# Side chains at the interface of a minibinder and a bacterial glutathione S-transferase

This site on a bacterial glutathione S-transferase mixes oily side chains with long, positively charged ones and exposed backbone. A binder has to cover the greasy parts without leaving the polar groups short of partners.

Target: MDYISVEKARELKELRLVLCAGTPGVWGEAIKALLAYKGIAYTAVLQEVGGENKALREWTGQTSAPVIVDADNRQHILWESMVLLAEQLAPSPSAIPASPGQRVQHFGLLREIAGVEGLGWNRRLQSIALSGGPSVNPVLQRLADKYGYSEAALQRSEQRSVDILRLLSSQLERNGPYYFGDQITALDFYSAIFIGVMIKPLPHELIPMPEGMRAGFSHSSADITAALDDRLLAHRDLMFARHIATPLDF

Starting 66-residue binder: NVFIELLDKFPDNPQANALLTLFVEFGFSAPDDDVDVDDIENADDLYDFLDTFAESEDFDDMLDAL

All structures and outcomes here were computed, and none was confirmed by experiment. Every substitution was made in the binder, starting from the running best.

## Step 1: tyrosine 47 to glutamine

This variant behaved as an improved binder in the prediction and became the running best. Both side chains only grazed target Asn137, so local contacts did not explain the gain. Farther away, binder Leu7 gained a backbone hydrogen bond with target Gly212.

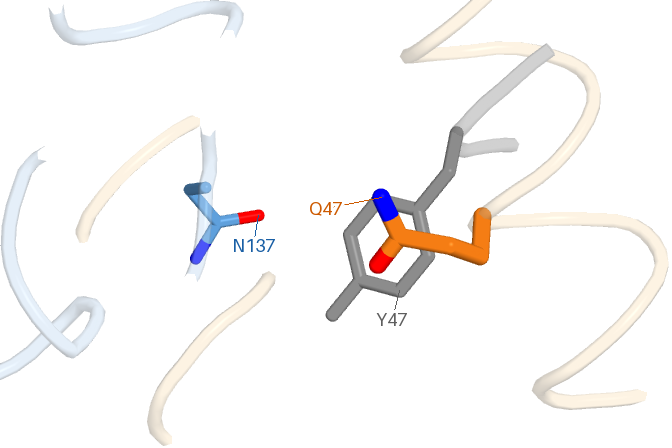
Tyrosine 47 to glutamine near target Asn137, with the old side chain gray, the new one orange and target residues blue. In every panel, a dashed line is a polar contact in that particular model; only those that persist from model to model count as bonds in the text.

## Step 2: leucine 22 to glutamine, phenylalanine 26 to glutamine, methionine 62 to glycine, leucine 63 to tryptophan

These substitutions loosened the predicted hold on the target. The glutamines hydrogen-bonded to target Arg124, Ser127, Lys146 and Tyr147, but the binder shifted and lost packing on target Ile128, Val49 and Arg142. The new bonds may not have repaid the lost nonpolar contact.

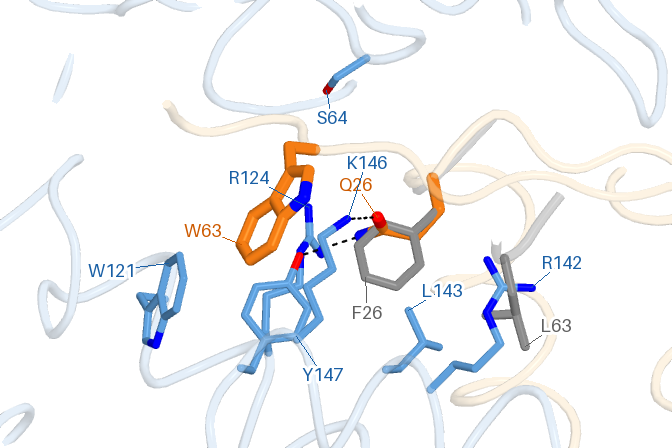
Phenylalanine 26 to glutamine and leucine 63 to tryptophan, with target Arg124, Arg142, Lys146 and Tyr147.

## Step 3: alanine 18 to threonine, valine 24 to phenylalanine

This pair weakened predicted binding. Binder Thr18 kept target Ser131 but lost Leu130, while binder Phe24 kept valine's partners, target Thr23 and Met213. The binder moved and its first helix lost contacts, perhaps from the added bulk.

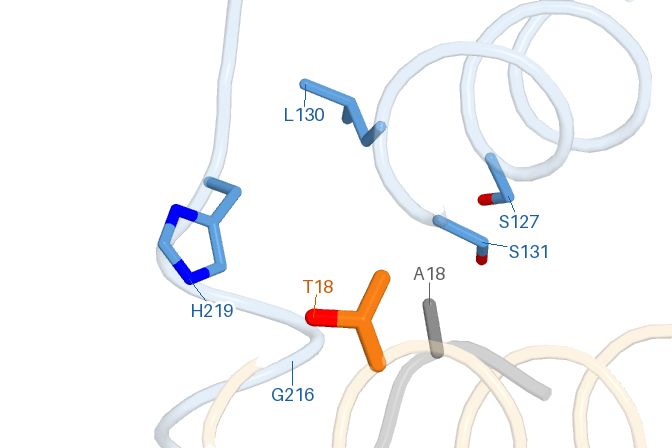
Alanine 18 to threonine, with target Leu130 and Ser131.

## Step 4: leucine 7 to methionine, phenylalanine 28 to tryptophan

This variant was modelled as a far worse binder than the running best. Binder Leu7 had rested on target Pro210, Gly212 and Met213, and binder Phe28 on target Val49. No reliable arrangement emerged, so new contacts could not be read.

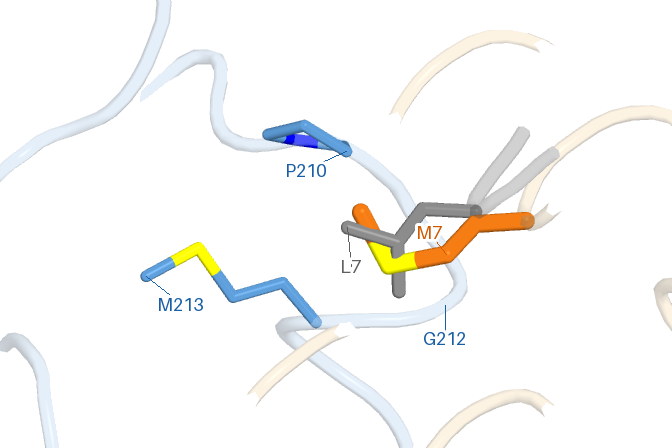
Leucine 7 to methionine, with target Pro210, Gly212 and Met213.

## Step 5: glutamine 15 to proline, asparagine 17 to alanine, phenylalanine 26 to leucine, leucine 63 to isoleucine

Carrying these four, the computed complex appeared less stable. Binder Leu26 kept target Tyr147 but gave up Arg124 and Leu143, while the other three retained their partners. Proline may also have strained the second helix.

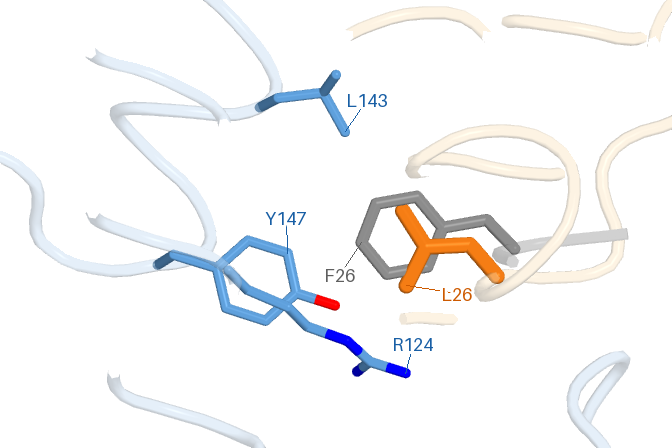
Phenylalanine 26 to leucine, with target Arg124, Leu143 and Tyr147.

## Step 6: proline 11 to lysine, phenylalanine 26 to leucine

Given this pair, the design was expected to bind far better, and it became the running best. Binder Leu26 now packed only on target Arg124. Binder Lys11 gave up proline's contact with target Glu211, while binder Asp8 gained a hydrogen bond to the target's Gly212 backbone. A freer loop may have helped, but leucine 26 had also appeared in a losing variant, and neither substitution was tested alone.

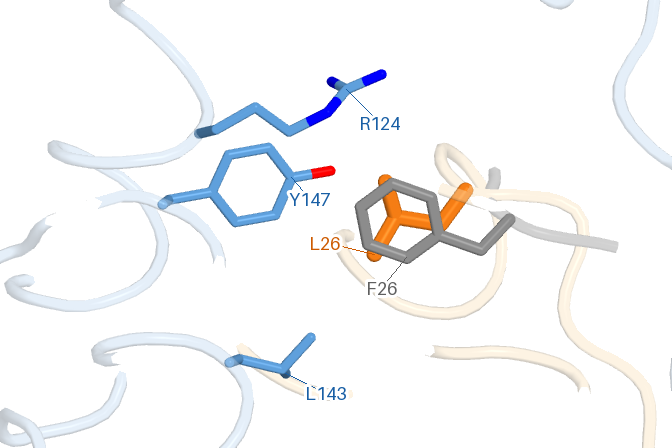
Phenylalanine 26 to leucine, shown against target Arg124, Leu143 and Tyr147.

## Step 7: asparagine 1 to serine, glutamate 5 to lysine

This variant behaved as a badly compromised binder in the prediction. Neither position had held the target steadily, and binder Ser1 merely brushed target Val49. The effect seemed indirect: binder Asp8 and Asn17 lost their hydrogen bonds to the target's backbone.

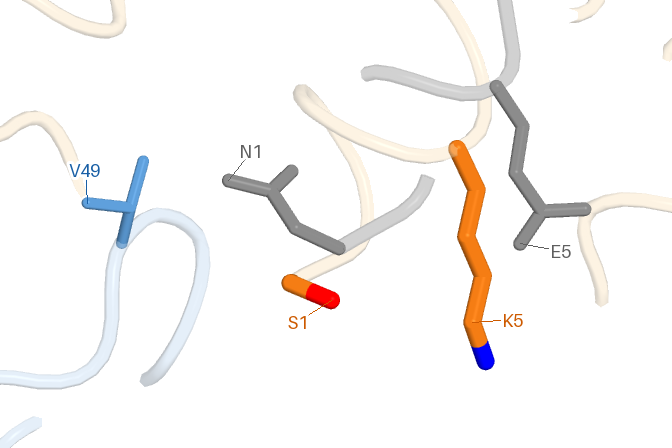
Asparagine 1 to serine and glutamate 5 to lysine, with target Val49.

## Step 8: glycine 27 to leucine

The modelled hold became looser. Leucine packed on target Cys20 and Val49, which glycine had scarcely reached, but binder Glu25 lost its salt bridge to target Arg124 and binder Met62 left target Val49. This loop may need glycine's small size or flexibility.

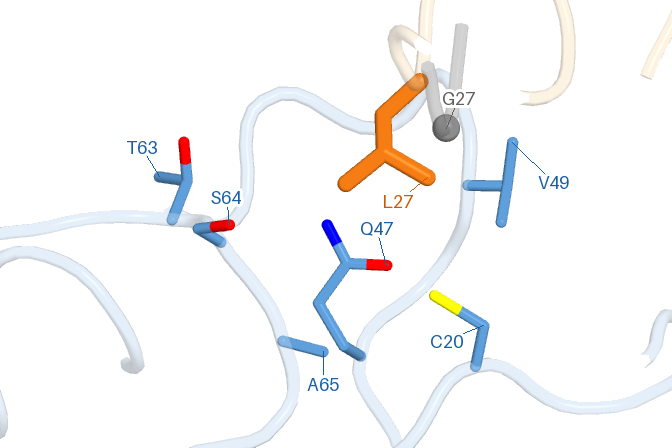
Glycine 27 to leucine, with target Cys20 and Val49.

## Step 9: glutamine 47 to arginine, alanine 54 to methionine

Together these weakened predicted binding. Binder Arg47 found no steady partner. Binder Ala54 had nestled against target Pro138 and Val139, its backbone bonded to target Arg142. Methionine touched target Asn137 instead and the binder shifted, suggesting too little room.

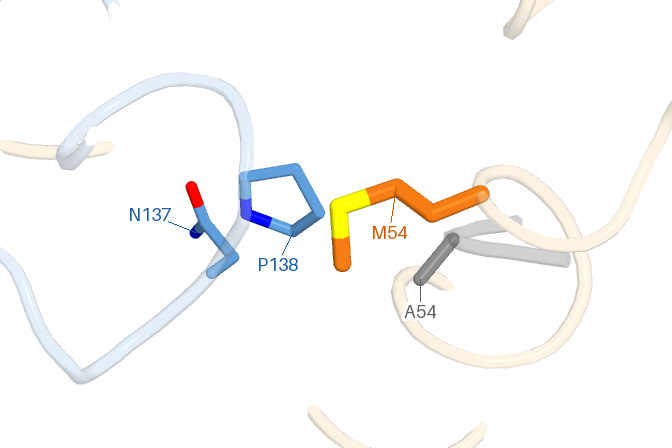
Alanine 54 to methionine near target Asn137 and Pro138, with the old binder laid onto the new pose.

## Step 10: leucine 7 to phenylalanine, asparagine 17 to alanine

The computed result was a far worse binder than the running best. Binder Phe7 added contact with target Pro210, but alanine could not replace asparagine's hydrogen bonds to the backbone of target Gly212 and Gly216. Binder Asp8 lost its bond too.

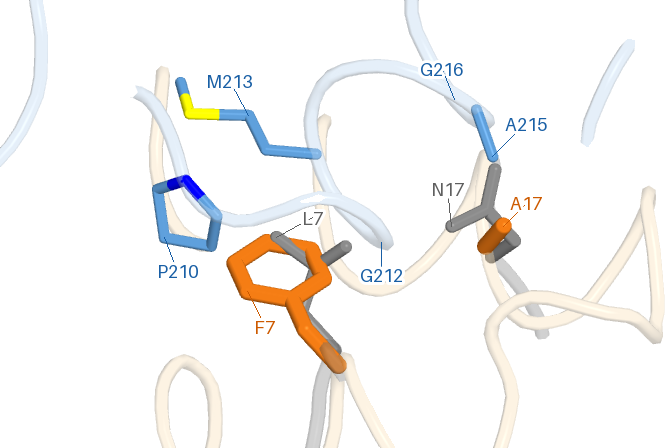
Leucine 7 to phenylalanine and asparagine 17 to alanine, with target Pro210, Gly212 and Gly216.

## Step 11: proline 31 to phenylalanine, phenylalanine 59 to tryptophan, aspartate 61 to glycine, leucine 66 to glutamine

The modelled complex appeared much less stable. Binder Phe31 found no partner, Trp59 stayed on target Val139 and Arg142, and binder Gly61 made a backbone bond to target Thr63. The binder shifted, and its polar Gln66 lost leucine's packing on target Lys146 and Tyr147, one plausible cost.

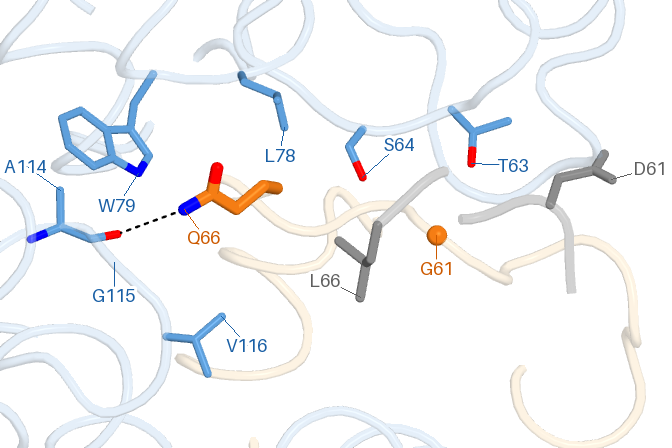
Leucine 66 to glutamine and aspartate 61 to glycine near target Thr63 and Leu78, with the old binder overlaid on the new pose.

## Step 12: aspartate 8 to glutamate, aspartate 60 to asparagine, methionine 62 to asparagine, leucine 66 to phenylalanine

With these, the design was expected to bind far worse. Neutral binder Asn60 traded the salt bridge with target Arg142 for hydrogen bonds to target Thr63. In the shifted complex, binder Glu8 lost target Gly212, binder Asn62 lost target Val49, and binder Phe66 only skimmed target Lys146 and Tyr147.

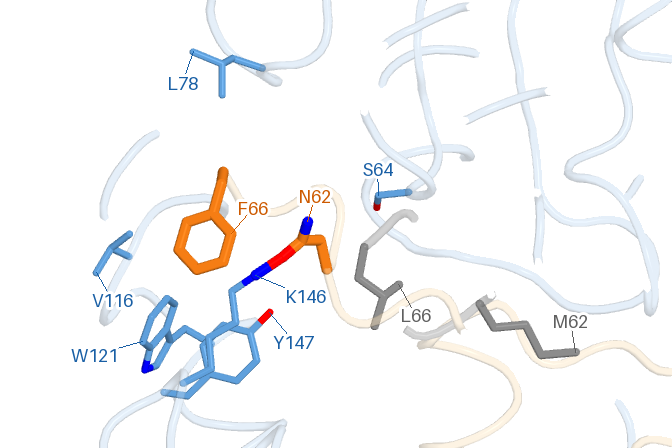
Leucine 66 to phenylalanine and methionine 62 to asparagine near target Lys146 and Tyr147, with the old binder laid onto the new pose.

## Step 13: alanine 18 to leucine, leucine 19 to isoleucine, phenylalanine 23 to tryptophan, phenylalanine 28 to tryptophan

This variant was predicted to be a severely compromised binder, with no dependable placement. The original residues at 18, 19 and 23 had covered target Leu130, Ser131, Leu140 and Val139, so crowding was plausible. Tryptophan 28, shared with step 4, was another suspect.

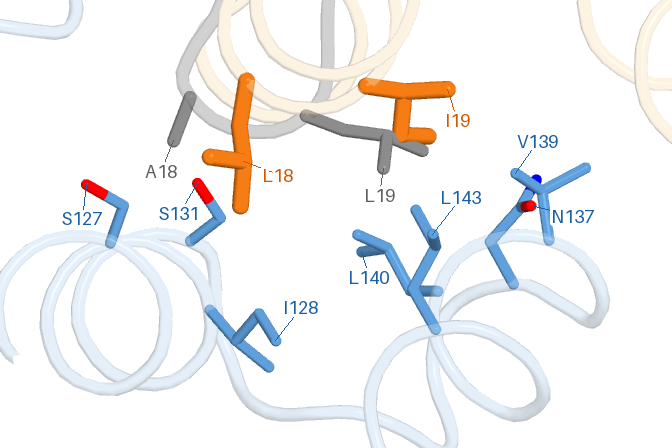
Alanine 18 to leucine and leucine 19 to isoleucine, with target Ser131 and Leu140.

## Step 14: aspartate 8 to serine, phenylalanine 53 to threonine

The predicted hold became much looser, and the binder moved. Its shorter Ser8 no longer reached target Gly212. Binder Phe53 had hardly met target Val139, so any cost from threonine may have arisen within the binder's own fold.

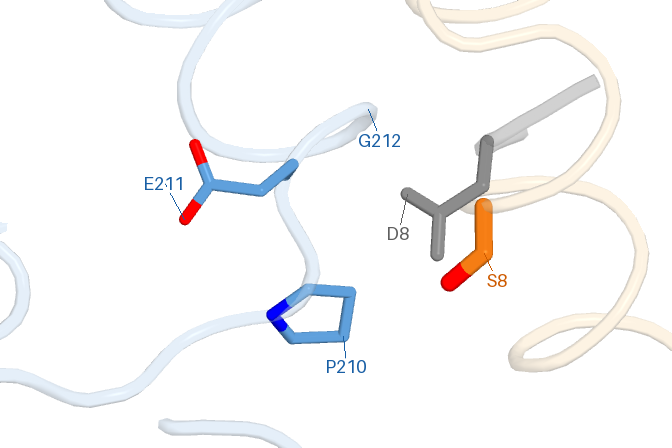
Aspartate 8 to serine, with target Pro210, Glu211 and Gly212.

## Step 15: isoleucine 4 to lysine, leucine 22 to glutamine

This pair greatly weakened computed binding. Binder Lys4 exchanged packing on target Thr23 and Pro210 for a hydrogen bond to the target's Gly22 backbone, while binder Gln22 stayed against target Ser127. Both put polar groups where hydrocarbon had been, possibly at the cost of shedding their water.

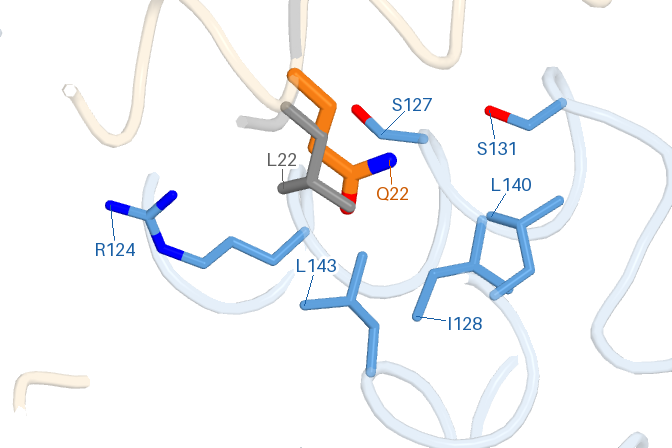
Leucine 22 to glutamine, with target Ser127 and Ile128.

## Step 16: isoleucine 4 to leucine, asparagine 17 to serine

This variant was modelled as about equal to the running best, which stayed in place. Binder Leu4 moved to target Val49. Binder Ser17 kept target Ala215 but lost both hydrogen bonds, and binder Asp8 lost its own. New contacts, including a backbone bond between binder Ala30 and target Gly50, may have compensated.

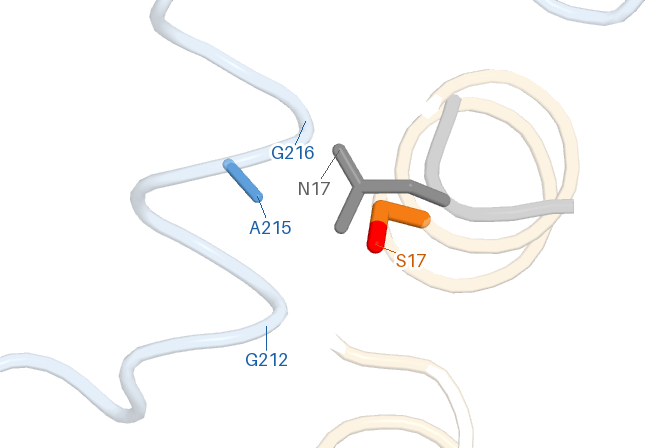
Asparagine 17 to serine, with target Gly212, Ala215 and Gly216.

## Step 17: glutamate 25 to glutamine, leucine 26 to phenylalanine, aspartate 51 to leucine, alanine 65 to proline

The computed complex appeared far less stable. Binder Phe26 regained target Leu143 and Tyr147, binder Leu51 packed on target Pro138, and binder Pro65 moved from target Thr63 to Trp27 and Trp121. Neutral binder Gln25 lost the salt bridge to target Arg124, which may have outweighed the extra packing.

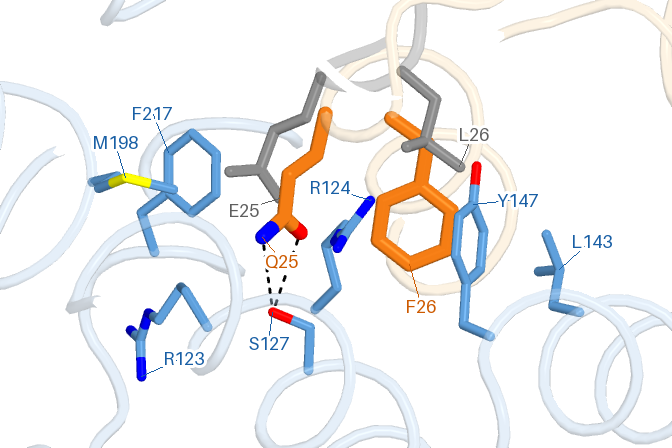
Glutamate 25 to glutamine and leucine 26 to phenylalanine, with target Arg124, Leu143, Tyr147 and Phe217.

## Step 18: alanine 30 to lysine, aspartate 51 to glutamate, glutamate 55 to lysine, leucine 66 to isoleucine

Given these, the design was expected to bind better, and it became the running best. The longer binder Glu51 packed on target Pro138, binder Ile66 kept target Lys146 and Tyr147, and neither new lysine made steady contact. Binder Gln47 gained a hydrogen bond to the target's Val136 backbone, suggesting a better-seated third helix, though no single substitution could be credited.

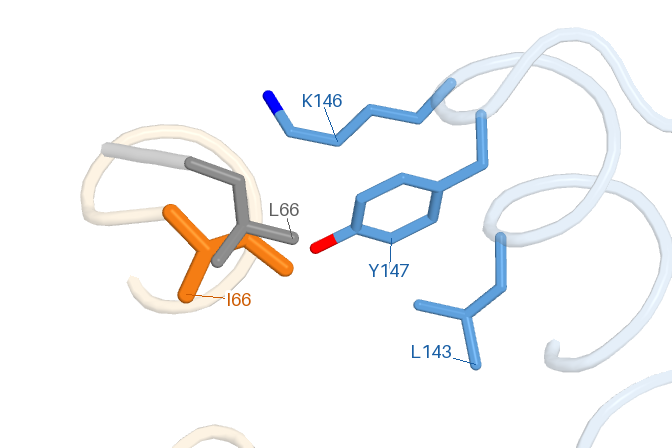
Leucine 66 to isoleucine, with target Leu143, Lys146 and Tyr147.

## What this target wants from a binder

The best design combined steps 1, 6 and 18 and was predicted to bind far better than the starting binder.

Final sequence: NVFIELLDKFKDNPQANALLTLFVELGFSKPDDDVDVDDIENADDLQDFLETFAKSEDFDDMLDAI

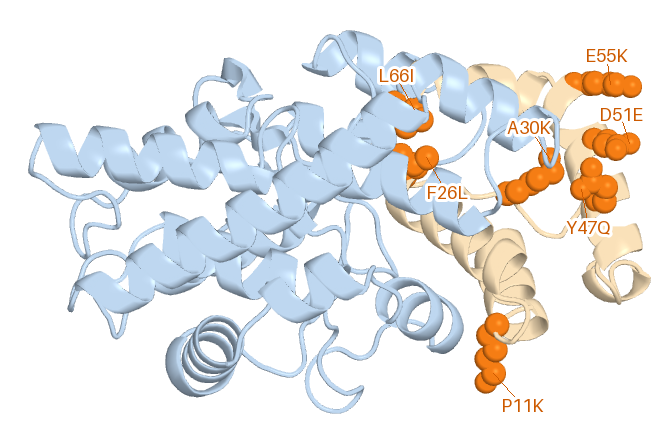
The final complex, with the target pale blue, the binder pale orange and side chains that differ from the start as orange spheres.

The predictions favored a largely nonpolar second helix, with binder Ala18, Leu19, Leu22, Phe23, Val24 and Leu26 spread over target Ser127, Leu130, Ser131, Val139, Leu140, Met213 and Arg124. Aliphatic binder residues at 4 and 7 covered target Thr23, Pro210 and Met213. At the other end, small binder Ala54 fitted against target Pro138, binder Phe59 and Leu63 lay on target Arg142, and an aliphatic residue 66 met target Lys146 and Tyr147.

Among polar groups, they favored acids at binder 25 and 60, paired with target Arg124 and Arg142, and glutamine over tyrosine at 47. Binder Asp8 and Asn17 suited the exposed backbone at target Gly212 and Gly216, although step 16 suggested those bonds were replaceable.

They disfavored leucine at binder 27, and variants with extra bulk at 18, 28 or 54, polar residues at 4, 22 or 66, or neutralized acids at 25 or 60. Apart from positions 27 and 47, these preferences were inferred from grouped substitutions.